The nanobody covers a mixed patch on a bacterial phosphoesterase: the strand at the very start of the chain, a neighbouring strand and loops, and parts of two helices. This surface offers exposed backbone, hydrophobic side chains and charges of both signs.

Target: MVTIQKKNKYRVGILSDTHGLLRNCIYKAFAKVDLIIHAGDVGGTAVLRELEKLAPVVAVKGNTDGNWAADAIPAFEMVSVGEIMIYVLHDLMQLDLDAGSAGVDVVVSGHTHQPCIEEKNGVLFLNPGSVGPRRFDYPISAALLEINDGRLSPKILTF

Starting nanobody: QVQLVESGGGSVQAGGSLRLSCAASGNIPSDFIYGWFRQGPGKEREGVASILPANDITYYTDSVKGRFTISQDNAKNTIYLQMNSLKPEDTAMYFCAGFTGGWSNARLPEFYDYWGRGTQVTVSS

The two are predicted to dock like this:
Amino acid sequence: MVTIQKKNKYRVGILSDTHGLLRNCIYKAFAKVDLIIHAGDVGGTAVLRELEKLAPVVAVKGNTDGNWAADAIPAFEMVSVGEIMIYVLHDLMQLDLDAGSAGVDVVVSGHTHQPCIEEKNGVLFLNPGSVGPRRFDYPISAALLEINDGRLSPKILTF
Amino acid sequence: QVQLVESGGGSVQAGGSLRLSCAASGNIPSDFIYGWFRQGPGKEREGVASILPANDITYYTDSVKGRFTISQDNAKNTIYLQMNSLKPEDTAMYFCAGFTGGWSNARLPEFYDYWGRGTQVTVSS
């Protein structure tokens, strides 16, 4: 479990499915975030190292993150940002808990490469899409999640 | 150079509490990451908790979540591990460690460059 607290306002940069490519647009988009969440399919340590120049990184393992990621990053992670509880996993279909009953406020996932913001039963489901190599007509995207005194303001960024 | 010195280890009954301290000295980088690691008998060294004081971000392994609290006193360059509801399974040599190089590596001992000598914690049933 990862925890960041002692502020009332946070900006969380959220990206996924980089597959070894970190696009230059991310450096500007995440210039002022307090934390970066990577929802998996990172594609190697170089991506994490570049993101760490911007803010502390919390990453989970995706289905394509072979042995390099085995012990370095977990399959899922619980992140507390102030009073907000964020559950991070790569493939939402593998969610094995009732997020609302577990006290989770936000579920962050990737895998599909398609950005999505959806609220269900008081839980925010957020997929930033992919900023990795372009696949078909999928958008190149990431997300920002602003947390202001426990109030959530999610936004998809398209590039 | 950074030197790390642990203290506060000892023997306690199950359900008890201990507070470990890690005093840091030398030229401490502003982005220094501290970790508490432990090694039980016949086991590999494992991460327990980590802190990046500059960003006030912490990590806990699942087996200690809700029982252990890592905290800092920047004025004293000291990191604490408050260990509550101790179990026999928590019996180990506890090490303070530190490095720079990014939060994503904070749970893995191989990324830590500086190590204390360790302090023994023994929890009897």
């Amino acid at each position: 479990m990862v925890t960041i607290q002692k502020k009332n306002k946070y900006r969380v940069g959220i990206l996924s499915d980089t597959h070894g490519l970190l696009r230059n647009c991310i450096y500007k988009a995440f210039a002022k975030v307090d934390l970066i969440i990577h929802a998996g399919d990172v594609g190697g340590t170089a991506v994490l190292r570049e993101l760490e120049k911007l803010a502390p990184v919390v990453a989970v393992k995706g289905n394509t993150d072979g042995n390099w990621a085995a012990d370095a990053i977990p399959a899922f992670e619980m992140v507390s940002v102030g009073e907000i509880m964020i559950y991070v996993l790569h493939d939402l279909m593998q969610l094995d808990l009732d997020a609302g009953s577990a006290g989770v406020d936000v579920v962050v996932s990737g895998h599909t490469h398609q950005p999505c913001i959806e609220e269900k039963n008081g839980v925010l489901f957020l997929n930033p899409g992919s900023v990795g190599p372009r696949r078909f007509d999928y958008p190149i995207s990431a997300a920002l999640l602003e947390i202001n005194d426990g109030r959530l303001s999610p936004k998809i960024l398209t590039f | 150079q950074v030197q790390l010195v642990e203290s506060g280890g000892g023997s306690v009954q199950a359900g008890g509490s201990l507070r470990l301290s890690c005093a840091a000295s030398g030229n401490i980088p502003s982005d220094f990451i501290y970790g508490w690691f432990r090694q039980g008998p016949g086991k590999e060294r494992e991460g327990v908790a980590s802190i990046l004081p500059a960003n006030d971000i912490t990590y806990y392994t699942d087996s200690v979540k809700g029982r252990f609290t890592i905290s800092q006193d920047n004025a004293k360059n000291t990191i604490y591990l408050q260990m509550n509801s101790l179990k026999p399974e928590d019996t180990a040599m506890y090490f303070c460690a530190g490095f720079t190089g990014g939060w994503s590596n904070a749970r893995l001992p191989e990324f830590y460059d500086y190590w204390g000598r360790g302090t023994q914690v023994t929890v009897s049933s």

Every structure and binding effect here comes from computation, with no experiment behind it. Residues are numbered sequentially along each chain, without an antibody numbering scheme. Each trial makes replacements in the nanobody and is compared with the baseline, the best design up to that point.

## Trial 1: G102I

G102, in CDR3, only grazes the target's E52. Does G102I favour binding or disfavour it?

Result: Neither, the prediction suggests. I102 rests against the target's R49 and E52, and the binder's S104 gains a hydrogen bond to the backbone of target V57. The extra contacts bring no clear benefit, so the baseline stays.

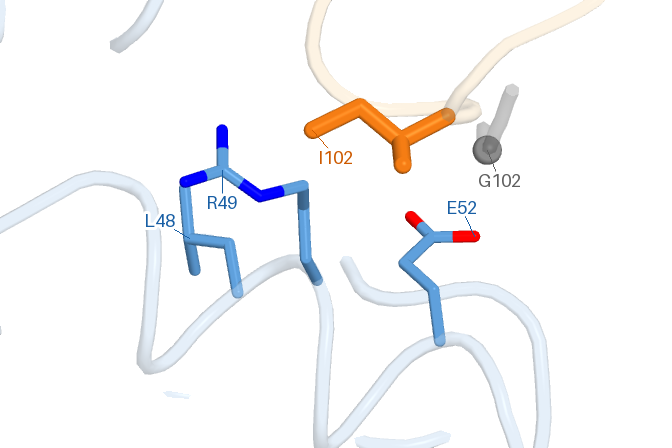
G102I beside L48, R49 and E52, with the old side chain gray, the new one orange and target residues blue. Only one of the repeated predictions is pictured each time, with dashes for its possible hydrogen bonds; the text follows the consensus of the predictions, so the two can differ.

## Trial 2: N55D and I57T

In CDR2, N55 leans on the target's P56, and I57 on both V2 and P56. Would N55D with I57T help or hurt the interaction?

Result: Hurt, and badly, according to the model. No reliable bound arrangement emerges. Putting a charge and a smaller, polar side chain against a hydrophobic spot could each be costly, and this trial cannot separate the two.

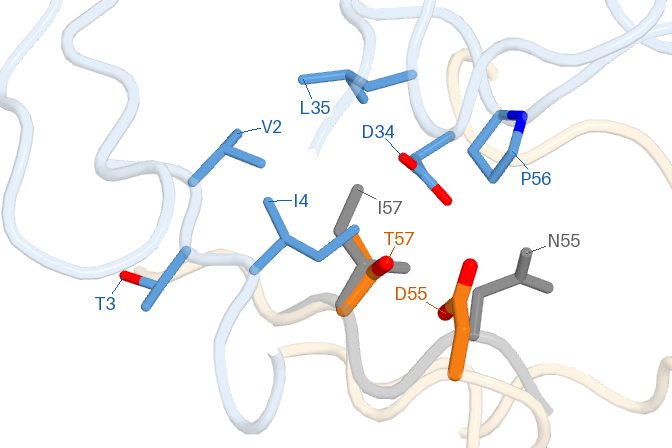
N55D and I57T, laid onto the baseline's pose, near target V2, I4, L35 and P56.

## Trial 3: I57F and G102N

I57 sits against the target's V2 and P56, while G102 hardly reaches E52. If I57F and G102N were made, would binding suffer?

Result: Yes, predicted binding would suffer greatly. Again the model cannot place the binder with confidence. Position 102 has already accepted a larger residue, so suspicion falls on the bulky ring at 57.

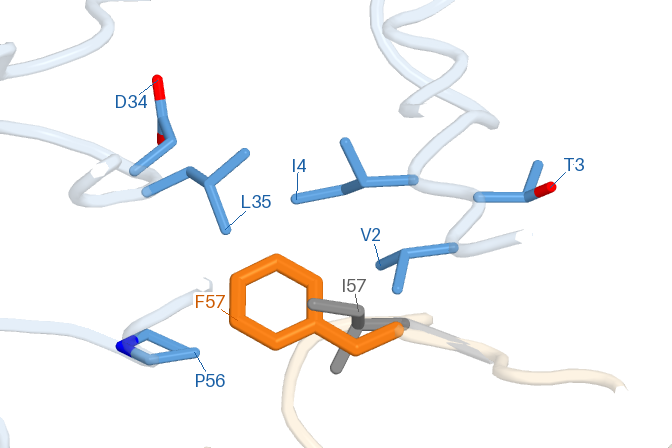
I57F, laid onto the baseline's pose, near target V2, I4, L35 and P56.

## Trial 4: G102Y

With no side chain, G102 offers the target's E52 very little. Does G102Y make this a better binder?

Result: No, it is predicted to be no different. Y102 lies against the target's R49 and E52, as isoleucine did. Covering these flexible, charged side chains may simply be worth little.

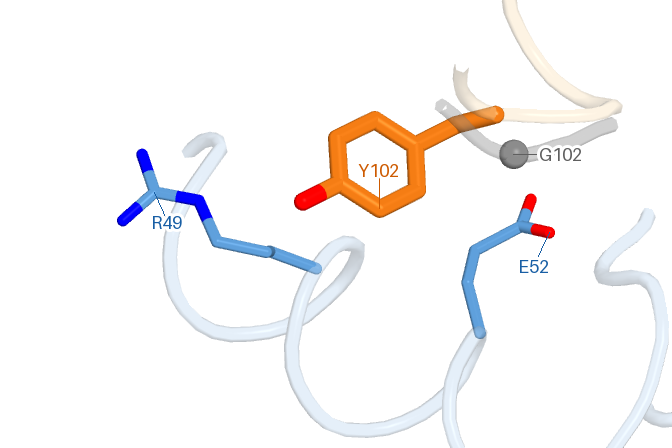
G102Y next to target R49 and E52.

## Trial 5: T58S

T58, in CDR2, forms a backbone-to-backbone hydrogen bond with the target's T3. Does T58S improve, impair or maintain binding?

Result: It likely improves it, by the model's estimate, and T58S joins the baseline. S58 makes the same bond, so the contacts don't explain the gain. Perhaps an unbranched side chain lets the two backbones settle together more easily.

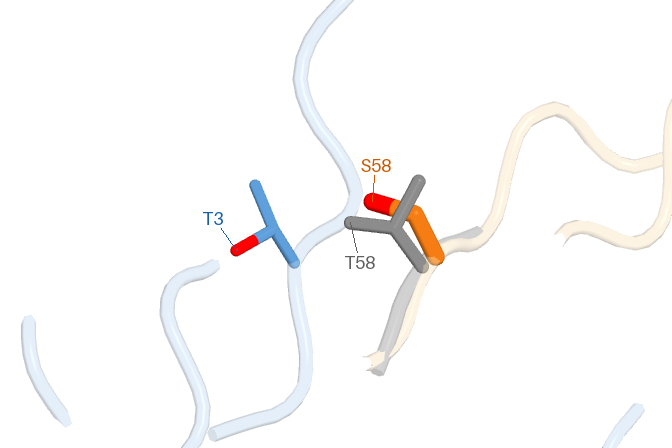
T58S beside target T3.

## Trial 6: I57F and S104N

I57 touches the target's V2 and P56. S104, in CDR3, hydrogen-bonds to the target's E52 through both backbone and side chain. Is the binder weaker or stronger with I57F and S104N?

Result: Much weaker, as modelled. F57 extends its reach to the target's I4 and L35, and the binder's W103 now meets target V2, but N104 keeps only the backbone bond. The lost bond, a crowded ring or both could be responsible.

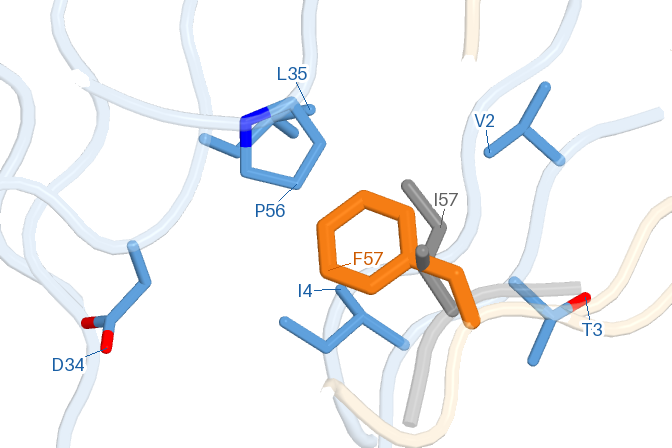
I57F among target V2, I4, L35 and P56.

## Trial 7: Y59V and S104V

In the baseline, CDR2's Y59 just brushes the target's M1, V2 and E77, and S104 has its two bonds to E52. Do Y59V and S104V favour binding or disfavour it?

Result: They strongly disfavour it in the prediction. The binder shifts, with V59 against target V2 and V104 pairing backbones with target V57. The binder's W103 leaves E52 and P56 for T45 and L48, and its I57 loses V2. Valine's side chain cannot hydrogen-bond to E52, which may contribute, though Y59V could too.

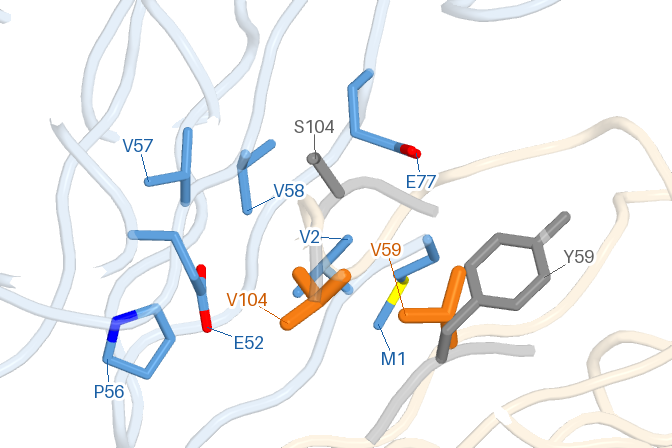
Y59V and S104V with target M1, V2, E52, P56, V57 and E77.

## Trial 8: W103Y

W103, in CDR3, lies on the target's P56 and bonds to E52 through its own backbone. Would W103Y help or hurt?

Result: Hurt, with a large predicted loss. Y103 only skims the target's E52, P56 and V57, and new contacts from binder L52 to P56 and binder Y59 to M1 don't compensate. Tryptophan's broader ring probably covers the proline while holding the loop's backbone in reach of E52.

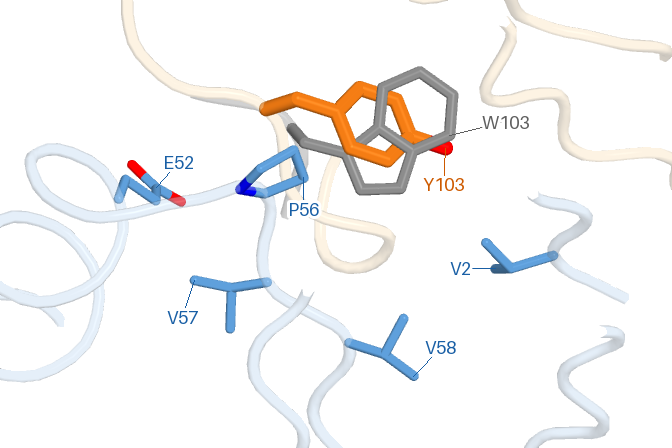
W103Y near target E52, P56 and V57.

## Trial 9: T100R

T100, in CDR3, has no lasting contact with the target. If T100R were made, would binding suffer?

Result: No, binding is actually predicted to improve, and T100R enters the baseline. R100 makes no lasting contact either. Elsewhere, the binder's D56 gains a hydrogen bond to the backbone of target K6, and its L108 loses target D71. The effect seems indirect, perhaps through loop shape or overall charge.

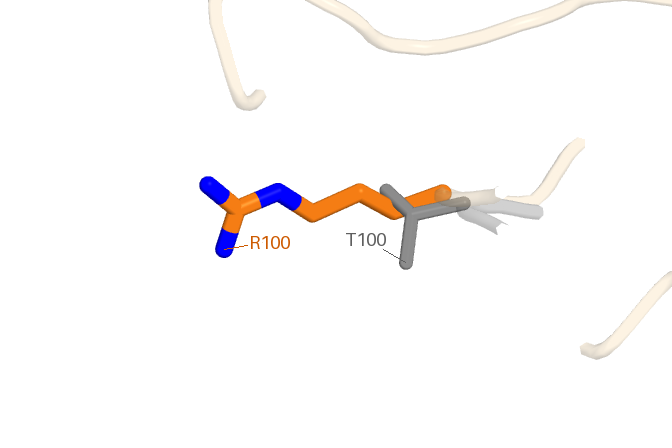
T100R, with no target residue close enough to draw.

## Trial 10: Y34F and S104H

Y34, in CDR1, makes no consistent target contact, while S104 bonds twice to the target's E52. Do Y34F and S104H make this a better binder?

Result: Yes, the model says they do, and both are carried forward. H104 keeps both bonds and also presses against the target's L48 and E52, while F34 stays out of contact. A ring that can both pack and donate a hydrogen bond is an appealing explanation, but Y34F may share the credit.

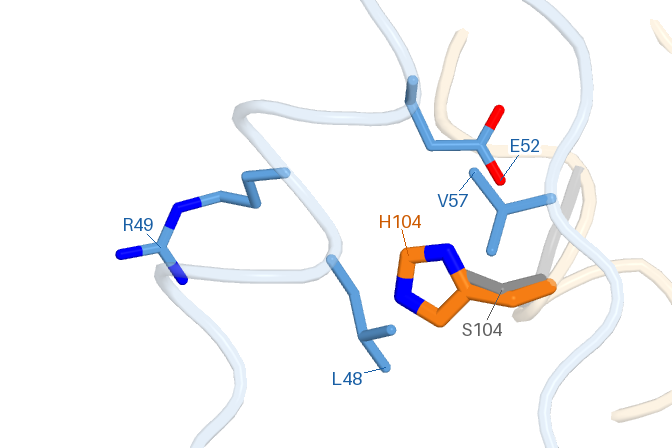
S104H among target L48, R49, E52 and V57.

## Trial 11: D56R and W103F

D56, in CDR2, forms a salt bridge with the target's K6, and W103 engages E52 and P56. Do D56R and W103F improve, impair or maintain binding?

Result: They likely impair it severely, and the model finds no trustworthy placement. Arginine would bring a positive charge up to a lysine, and phenylalanine shrinks the ring at 103, as tyrosine did. Either could be enough.

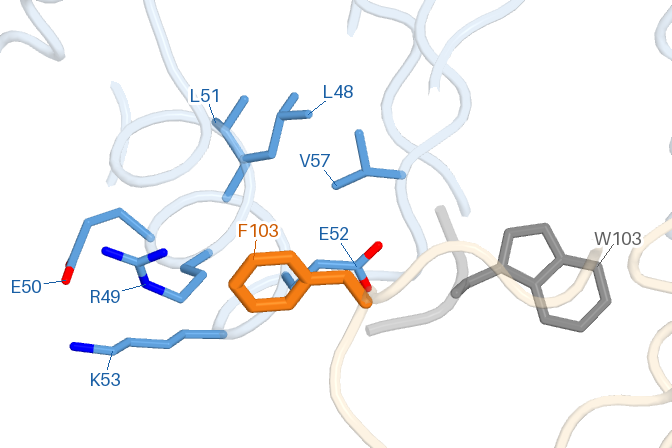
W103F, laid onto the baseline's pose, near target L48, E52, K53 and V57.

## Trial 12: S58A

S58 pairs its backbone with that of the target's T3. Is the binder weaker or stronger with S58A?

Result: Neither, in the prediction, so serine stays. A58 preserves the bond, and the binder's Y60 picks up a contact with T3. The hydroxyl appears dispensable, which fits the idea that a small, unbranched residue suits this position.

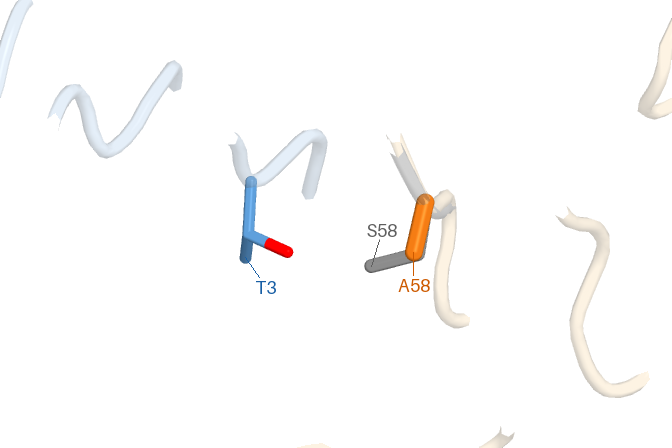
S58A beside target T3.

## Trial 13: Y59N and R107K

Y59 lightly touches the target's M1, V2 and E77. R107, in CDR3, rests on the target's P74 and forms a salt bridge with E77. Do Y59N and R107K favour binding or disfavour it?

Result: They disfavour it, by a wide computed margin. N59 contacts V2, and K107 keeps the salt bridge but loses P74. Arginine's flat end may supply packing that lysine cannot, or Y59 may matter more than its light contacts imply.

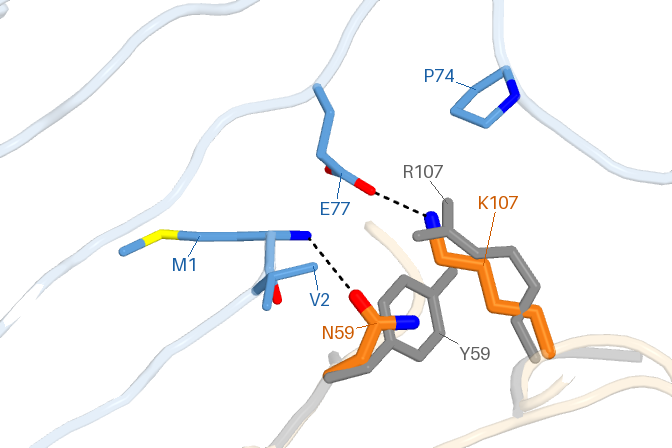
Y59N and R107K with target M1, V2, P74 and E77.

## Trial 14: G102N

G102 still makes only glancing contact with the target's E52. Would G102N alone help or hurt?

Result: Neither, really, as modelled, and glycine stays. N102 settles against E52 without evident benefit. This points further toward I57F as the problem in trial 3, although the baseline has changed since.

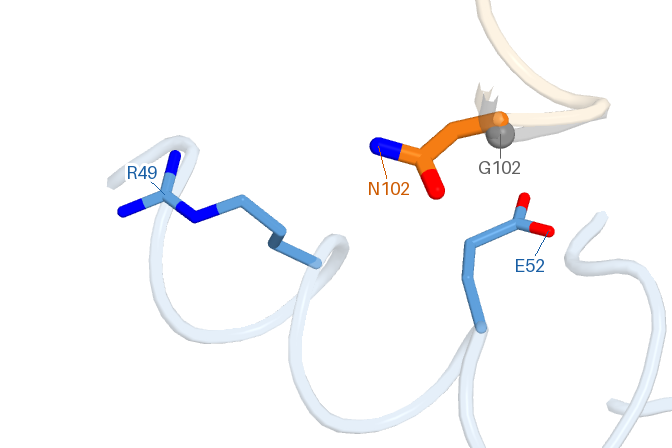
G102N next to target R49 and E52.

## Trial 15: R107Y

R107 spans the target's P74 and E77. If R107Y were made, would binding suffer?

Result: Yes, it is expected to suffer. Y107 retains P74 and hydrogen-bonds to the backbone of target A72, but the salt bridge is gone. Together with the lysine variant, this suggests the site rewards charge and packing in one side chain.

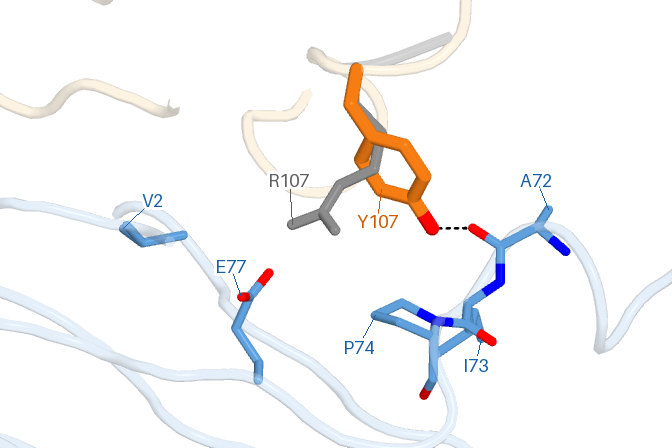
R107Y near target A72, P74 and E77.

## Trial 16: H104W

H104 lies against the target's L48 and E52 and bonds twice to E52. Does H104W make this a better binder?

Result: No, a worse one in the prediction. W104 spreads across the target's T45, L48, E52 and A72, and the binder's L108 regains target D71, but both hydrogen bonds disappear. Broader coverage apparently cannot make up for them.

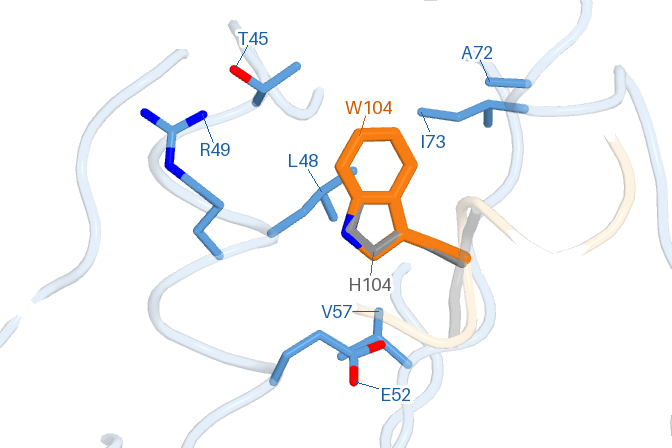
H104W among target T45, L48, E52 and A72.

## What this target wants

The best design carries Y34F, T58S, T100R and S104H. It has a confidently modelled interface and is predicted to bind far better than the starting nanobody.

Final nanobody: QVQLVESGGGSVQAGGSLRLSCAASGNIPSDFIFGWFRQGPGKEREGVASILPANDISYYTDSVKGRFTISQDNAKNTIYLQMNSLKPEDTAMYFCAGFRGGWHNARLPEFYDYWGRGTQVTVSS

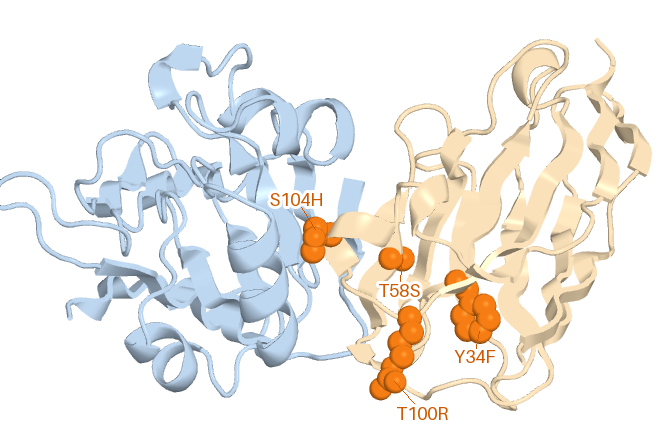
The final complex, with the target pale blue, the binder pale orange and side chains that differ from the start as orange spheres.

In CDR3, the predictions favour tryptophan at 103 over the target's P56, and at 104 a residue that preserves both hydrogen bonds to E52, with histidine also reaching L48. Arginine suits 107, where it serves both P74 and E77 of the target. Arginine at 100 is favoured for reasons that remain unclear, and the contribution of F34 in CDR1 is unresolved.

Along the target's first strand, the models pair the backbones of binder residues 58 and 60 with T3 and M1, and prefer serine or alanine at 58. They also support keeping D56 opposite the target's K6, I57 against V2 and P56, and N55 and Y59 as they are, though these positions were only changed in pairs.

The predictions argue against shrinking the ring at 103, giving up charge at 107 or trading the bonds at 104 for bulk. Extra contact alone promises little: none of the side chains tried at 102 improves predicted binding.